# Shaping an antibody against the type III effector Maj

The surface we are looking at on the type III effector Maj centers on a short helix and the loop that follows it, where lysines and an asparagine sit among hydrophobic side chains. Residues from near both ends of the target sequence complete the patch. An antibody Fv covers it, using loops from its heavy domain, VH, and its light domain, VL.

The target sequence: MAAIEKQYLYTPKAFSCGKVASPADKNQGSAKLFSFAKLNKLSKDTTLQCFGRYYREDVLKNPSGADHGNIRNFMEFGWDGVSFPDGLALKEK

The starting design: VH: EVKLEESGGGLVQPGGSLKLSCAASGFTASGGYMSWVRQTPDKRLELVAATVRYLNLNYYPDSVKGRFTISRDRAKNTLYLQMSSLKSEDTAMYYCTRLSYEGNIPSVYWGQGTLVTVSA VL: DIVMTQSQKFMSTSVGDRVTVTCKASQNIDSELAWYQQKPGQSPKGLIYSASNRFSGVPDRFIGSGSGTDFTLTISNVQSGDLAEYFCQQNYNDSTTFGAGTKLELK

Predicted structure:
Amino acid sequence: MAAIEKQYLYTPKAFSCGKVASPADKNQGSAKLFSFAKLNKLSKDTTLQCFGRYYREDVLKNPSGADHGNIRNFMEFGWDGVSFPDGLALKEK
Amino acid sequence: EVKLEESGGGLVQPGGSLKLSCAASGFTASGGYMSWVRQTPDKRLELVAATVRYLNLNYYPDSVKGRFTISRDRAKNTLYLQMSSLKSEDTAMYYCTRLSYEGNIPSVYWGQGTLVTVSA
Amino acid sequence: DIVMTQSQKFMSTSVGDRVTVTCKASQNIDSELAWYQQKPGQSPKGLIYSASNRFSGVPDRFIGSGSGTDFTLTISNVQSGDLAEYFCQQNYNDSTTFGAGTKLELK
Repeated sequence: MAAIEKQYLYTPKAFSCGKVASPADKNQGSAKLFSFAKLNKLSKDTTLQCFGRYYREDVLKNPSGADHGNIRNFMEFGWDGVSFPDGLALKEK
Repeated sequence: EVKLEESGGGLVQPGGSLKLSCAASGFTASGGYMSWVRQTPDKRLELVAATVRYLNLNYYPDSVKGRFTISRDRAKNTLYLQMSSLKSEDTAMYYCTRLSYEGNIPSVYWGQGTLVTVSA
Repeated sequence: DIVMTQSQKFMSTSVGDRVTVTCKASQNIDSELAWYQQKPGQSPKGLIYSASNRFSGVPDRFIGSGSGTDFTLTISNVQSGDLAEYFCQQNYNDSTTFGAGTKLELK
């Protein structure tokens, strides 16, 4: 993920994922990851794998938990639930 | 202005090899997702390779896995498809594709294609 | 893999008509479906992404709809330039499989 920041211009952006809405000053790690995944046509499953141990350990091993709302909503709603009303948070350099 | 141009197609015997090239021009960025899609004589379309620029993630369907290799030359802005152990069922028009975004609006680009004929 | 079925290989229509092309996925693909147009002798061109969004420059008479497994492309006020082959493609997983195509012909 650090290599992504070398190759993209990041601008804070509001977004929503399922039932979770995030303003431009919240959850920007997810904004970057969803933007990267969109720009690179990553599937739902590949995008979930990009969340790394947050998905594998925190979410999958605690399916009734309330943490990581964007990951949990993406699992349920998929790409249909992801919206960037002001555009993606990443732009290719 | 923006353009994808495939080259390297031709007539080859079964078991032979070819390397296809796709030169990209007019794009302001290098592109993240690029792919090769073939169209067989019966007009069916099939993805045969895809690559994501910043990840070591390449996709190949089982029909070509182990025989085809996708690669990029960033300096030349060129996508390649190395094909080996070619079979008659690989006869097709091979298209290069590229996904680009402006904000949250995608564009998909296709080249004109390069014909590969595998015949004894 | 996800099989995309376009049950109609050919459809006959007339200029000014309304025609509906169908595409069925073998499993739920949410709204991750694209439509492409291919005219004779040309490469495919994108029409619709995410089931219902038109690519830039695509006329309003091309209307995509559906989600889950059942999808349609409706062409209203058919023009002679719309006589082409139409393919659906799922983008739900990495295999991104295509339907076999539906050729729109003039009556």

Nothing here is measured experimentally; both structures and binding effects are computational predictions. Numbering is sequential along each chain, without an antibody scheme. Each variant is built on the best design so far, which we call the incumbent.

## VH G32Y and VL Y92S

We begin with VH G32Y and VL Y92S. The glycine, in CDR-H1, grazes target N40 and E92, while the tyrosine, in CDR-L3, brushes target S43 and K44.

The prediction is that this pair, placed in the incumbent, is highly unfavorable to binding. No reliable bound arrangement emerges. A ring may not fit where the glycine sits, although either substitution could be responsible. We keep the starting design.

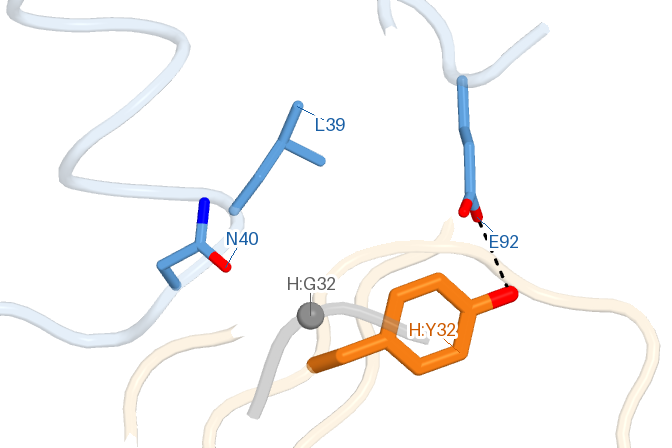
VH G32Y is shown with the old side chain in gray, the new one in orange, and target L39, N40 and E92 in blue. Only one of the repeated predictions is pictured each time, with dashes for its possible hydrogen bonds; the description keeps to bonds found in a majority of the models.

## VH G32D and VH Y33F

VH G32D puts an acid at that same glycine, near target E92. VH Y33F removes the hydroxyl from its neighbor, which rests on target N40 and K41.

This binder is expected to hold the target far less avidly than the incumbent, which stays. Its placement is uncertain, so contacts offer no explanation, though crowding or repulsion from target E92 is plausible.

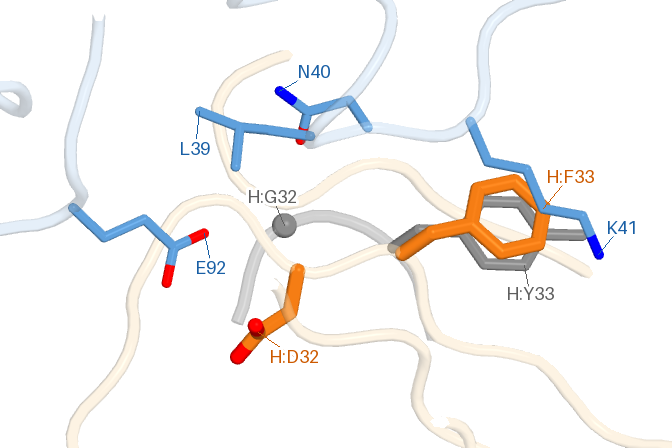
VH Y33F and G32D appear near target L39, N40, K41 and E92, with the variant laid onto the earlier design's pose.

## VH S30H and VH V52T

VH S30H enlarges a CDR-H1 serine that only just reaches target E92. VH V52T adds polarity in CDR-H2, where valine lies against target N40 and L42.

Together they make a predicted tighter binder, and both are carried forward. VH H30 hydrogen-bonds through its backbone to target E92, and VH T52 retains the contact with target N40. Threonine may suit that polar neighbor while preserving valine's shape, but we cannot divide the credit.

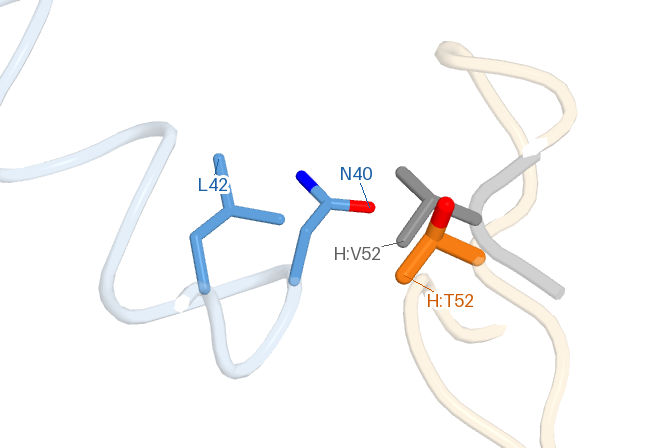
VH V52T is shown beside target N40 and L42.

## VH R53K and VH Y101W

VH R53K changes a CDR-H2 arginine that forms a salt bridge with target E92. VH Y101W enlarges a CDR-H3 ring nestled against target K38, L39 and L88.

Modelled with the target, this variant is seemingly a weaker binder, and we set it aside. Neither new side chain can be placed with confidence. Tryptophan may be too broad, or lysine may not reproduce arginine's bonding geometry.

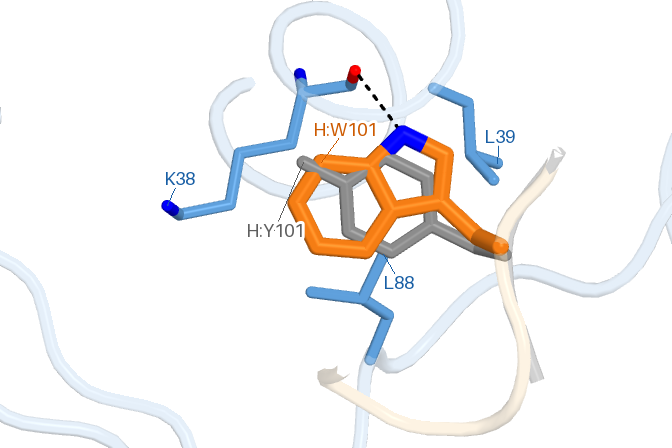
VH Y101W is shown with target K38, L39 and L88.

## VH L55M and VH N104H

VH L55M replaces a CDR-H2 leucine touching target F36 and L42. VH N104H replaces a CDR-H3 asparagine that hydrogen-bonds to the backbone of target F84 and lies against target G87.

It seems from the prediction that the pair is unfavorable to binding, so the incumbent stands. Methionine keeps leucine's partners, but histidine merely skims target F84, P85, G87 and L88. The missing hydrogen bond is a reasonable suspect, though it is not tested alone.

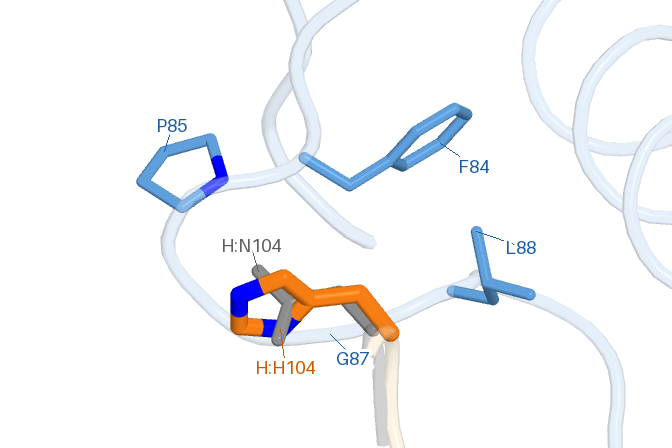
VH N104H appears alongside target F84, P85, G87 and L88.

## VH T52L

Now take VH T52L, which exchanges the threonine against target N40 for a larger, nonpolar residue.

We expect this binder to hold the target less avidly, and threonine stays. Leucine contacts target L42 instead, while the hydrogen bond from VH Y54 switches from target E92 to Q7. The extra bulk probably shifts how the loop sits.

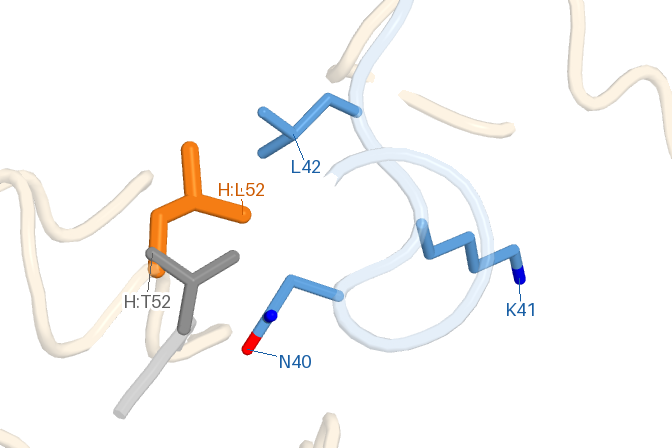
VH T52L is shown near target N40, K41 and L42.

## VH G32A and VL N93S

VH G32A adds a methyl group where glycine lightly touches target L39, N40 and E92. VL N93S shortens a CDR-L3 residue that grazes target S43.

The pair is predicted to make the binder tighter, giving us a new incumbent. VH A32 settles against target L39 and N40, and its backbone bonds to target E92; VL S93 remains marginal. New hydrogen bonds join VH H30 to target K93, VH R53 to target N40, and VL D94 to the backbone of target S43. Meanwhile, VH G31 and Y54 lose their bonds to target E92, and that tyrosine leaves target Y8. Alanine may fill a small gap and steady the loop, though serine could contribute too.

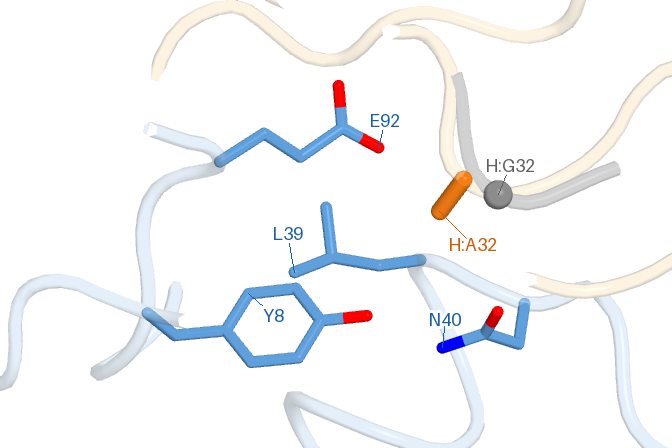
VH G32A is shown among target Y8, L39, N40 and E92.

## VH Y33V

VH Y33V trades the ring lying on target N40 and K41 for a short, branched side chain.

The modelled variant appears to be a much weaker binder and is dropped. It finds no dependable position on the target. Valine probably lacks the reach and flat surface to cover those residues.

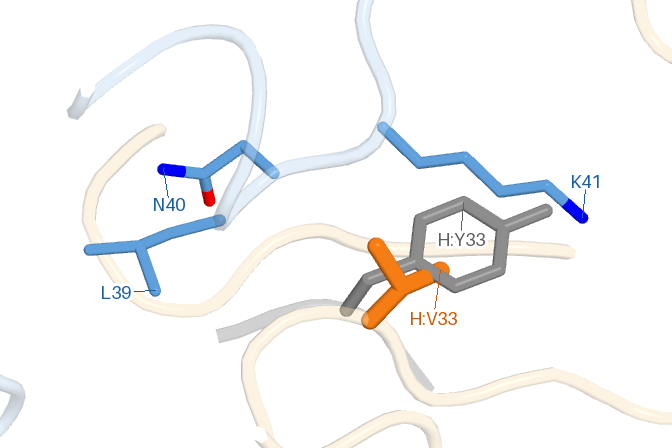
VH Y33V appears with target L39, N40 and K41, with the variant laid onto the earlier design's pose.

## VH T52S and VH Y54R

In CDR-H2, VH T52S removes a methyl group beside target N40. VH Y54R puts a positive charge where tyrosine currently touches target A3 and Q7.

These substitutions are computed to be unfavorable to binding, and neither is kept. Serine still meets target N40, but arginine finds no lasting partner, and the backbone bond between VH H30 and target K93 disappears. Losing the ring's packing may be the larger cost.

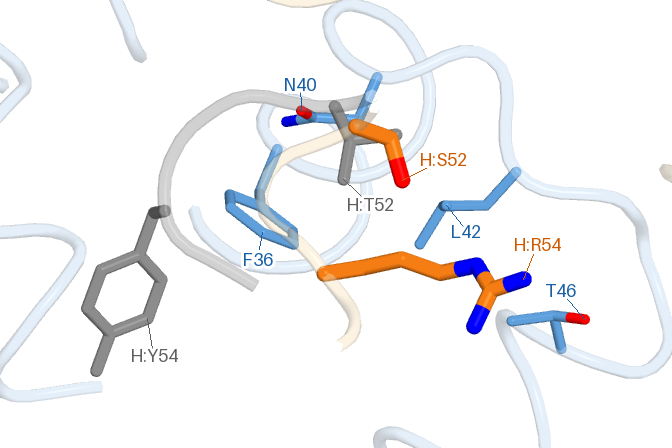
VH Y54R and T52S appear with target F36, N40, L42 and T46, with the old binder laid onto the new pose.

## VH Y33K

VH Y33K puts a long, flexible, charged side chain in place of the ring on target N40 and K41.

This binder is predicted to engage the target far less avidly, so tyrosine stays. There is no trustworthy complex to inspect. Repulsion from target K41 is possible, but the loss of the ring would account for both this result and the valine one.

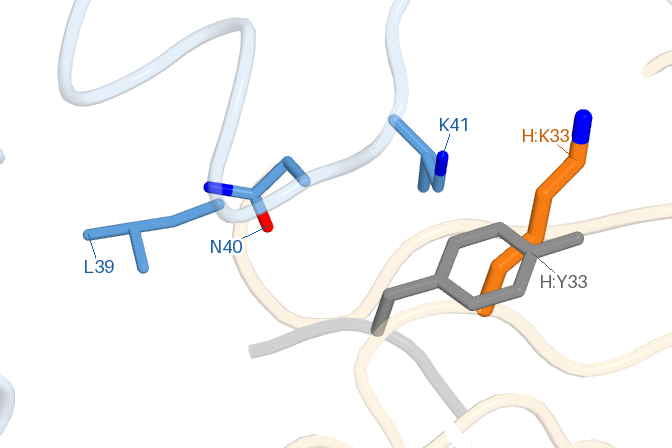
VH Y33K is shown beside target L39, N40 and K41.

## VL N91G

Over in CDR-L3, VL N91G removes a side chain that both presses against target K41 and hydrogen-bonds to it.

The substitution makes a predicted looser binder, and we retain asparagine. Glycine has no persistent contact with the target. The lysine presumably loses a useful polar partner, and the loop may also become more mobile.

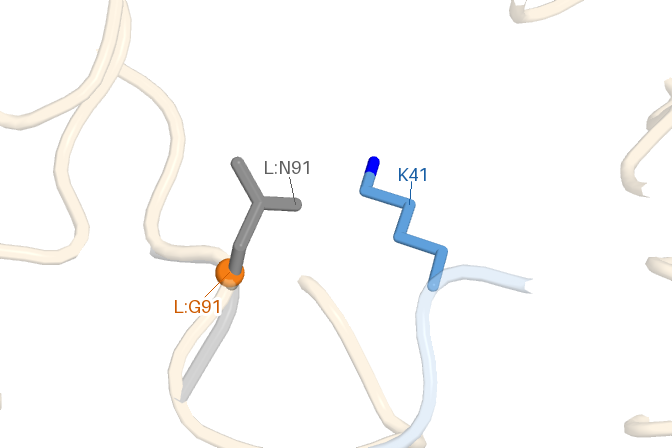
VL N91G is shown with target K41.

## VH Y54F and VH Y101I

VH Y54F takes the hydroxyl off the ring near target A3 and Q7. VH Y101I replaces the ring against target K38, L39 and L88.

In the modelled complex, this variant looks much weaker than the incumbent, which remains. Phenylalanine contacts target Q7, Y8 and F36, while isoleucine keeps target K38 and L39 but misses L88. VH G31 regains its bond to target E92, yet VH H30, R53 and N104 lose contacts with target K93, N40 and G87, respectively. Poorer coverage by CDR-H3 may matter, but the substitutions are not separated.

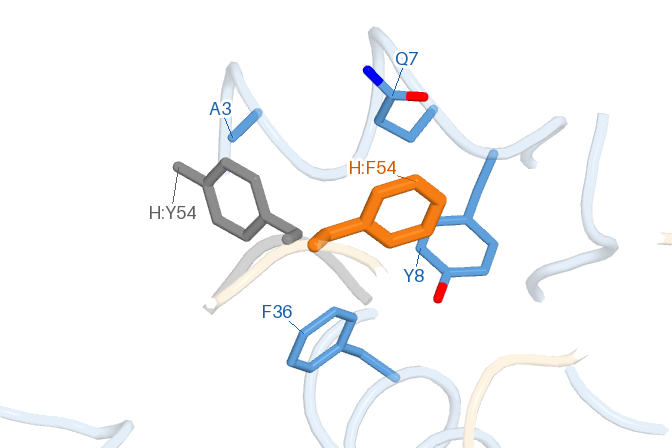
VH Y54F appears among target A3, Q7, Y8 and F36.

## VH R53D

VH R53D shortens a CDR-H2 side chain and reverses its charge. In the incumbent, this arginine hydrogen-bonds through its backbone to target N40.

It seems from the prediction that aspartate is highly favorable to binding, and we carry it forward. It preserves the backbone bond, hydrogen-bonds to target Y8 and rests against target F36. VH H30 now nestles against target Q7, Y8 and E92, although VH A32, Y54 and L55 give up contacts with target N40, Q7 and F36, respectively. A short hydrogen-bond acceptor probably lets both loops seat better than a long, positive side chain does.

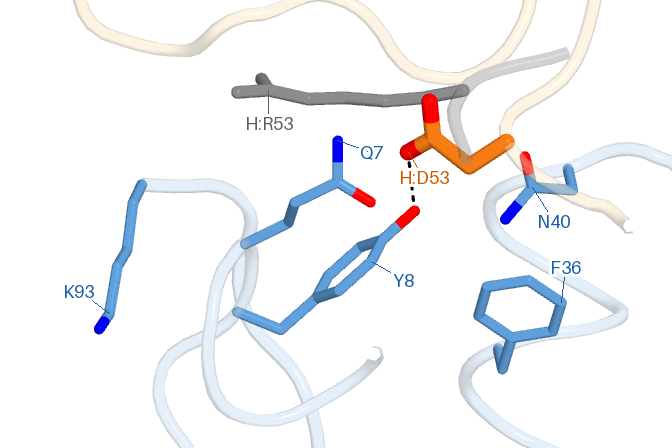
VH R53D is shown with target Q7, Y8, F36, N40 and K93.

## VH A32Q and VL Y92F

VH A32Q lengthens the alanine that now touches target E92 and bonds to it through the backbone. VL Y92F removes a hydroxyl from the ring skimming target S43 and K44.

We expect this binder to hold the target far less avidly, and the incumbent stays. Phenylalanine remains peripheral, while glutamine hydrogen-bonds to target Y8 and E92 and also meets L39 and N40. However, VH H30 loses its contacts with target Q7 and Y8 and its backbone bond with target K93. Glutamine may be gaining partners at its neighbor's expense.

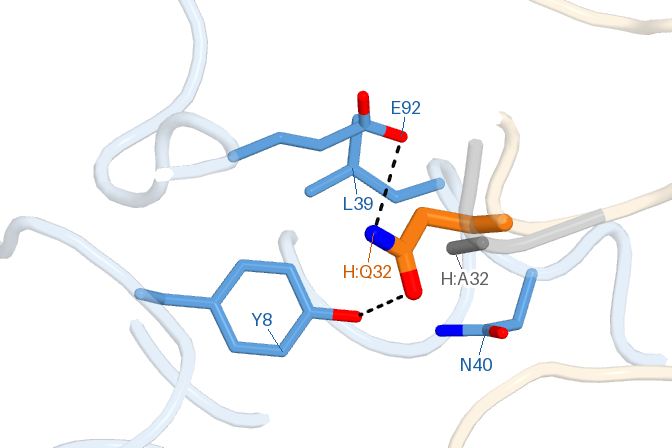
VH A32Q is shown among target Y8, L39, N40 and E92.

## VL D94Q

VL D94Q neutralizes and extends a CDR-L3 aspartate that lies against target S43 and hydrogen-bonds to target S43 and T46.

The predicted binder is neither tighter nor looser, so we keep aspartate. Glutamine preserves the bonds to the side chain and backbone of target S43, and trades the bond to target T46 for contact with L42. Those changes may roughly cancel.

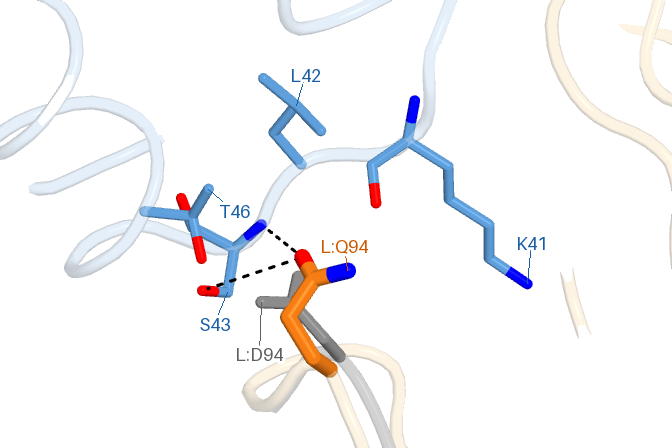
VL D94Q appears beside target K41, L42, S43 and T46.

## VH A32L and VH T52I

VH A32L and VH T52I add hydrophobic bulk where alanine meets target E92 and threonine meets target N40.

Modelled with the target, the variant is seemingly a much weaker binder, and it is not adopted. Its bound arrangement is unresolved. Crowding would fit the earlier results with larger residues at both positions.

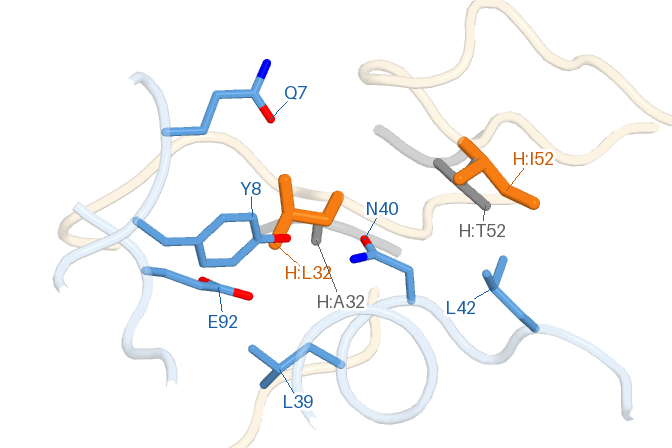
VH A32L and T52I are shown with target Q7, Y8, L39, N40, L42 and E92.

## VH S30H, G32A, V52T and R53D with VL N93S

The best design overall carries these five substitutions and is predicted to bind far better than the start, with a confidently modelled interface.

Its sequence: VH: EVKLEESGGGLVQPGGSLKLSCAASGFTAHGAYMSWVRQTPDKRLELVAATTDYLNLNYYPDSVKGRFTISRDRAKNTLYLQMSSLKSEDTAMYYCTRLSYEGNIPSVYWGQGTLVTVSA VL: DIVMTQSQKFMSTSVGDRVTVTCKASQNIDSELAWYQQKPGQSPKGLIYSASNRFSGVPDRFIGSGSGTDFTLTISNVQSGDLAEYFCQQNYSDSTTFGAGTKLELK

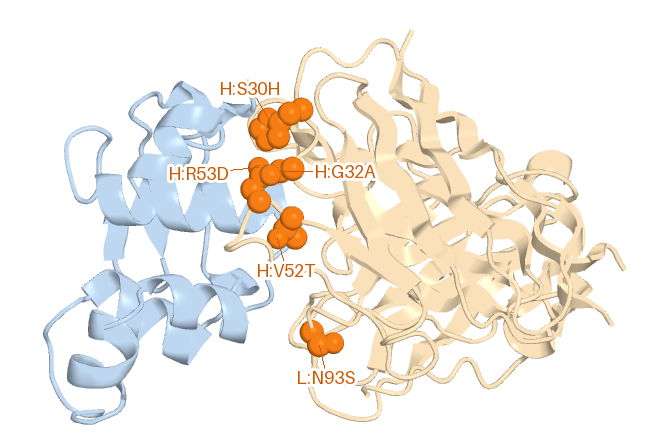
The whole final complex shows the target in pale blue, the binder in pale orange, and side chains that differ from the start as orange spheres.

So what does this target want? Around target N40 and K41, the predictions favor tyrosine at VH 33 and a hydrogen-bonding asparagine at VL 91. Beside target Y8 and F36, they favor a short acceptor, aspartate, at VH 53. Single substitutions support all three choices.

They also favor compact threonine at VH 52 and, on the evidence of paired substitutions, histidine at VH 30 and alanine at VH 32. With the same caution, they support keeping tyrosines at VH 54 and 101 against partly hydrophobic patches, and asparagine at VH 104 to bond with the target's backbone. VL 94 accepts either aspartate or glutamine as a partner for target S43.

The predictions argue against bulk at VH 32 or 52, removing the ring at VH 33, and stripping the side chain from VL 91. Added contacts seem to help most when the neighboring loops can stay well seated.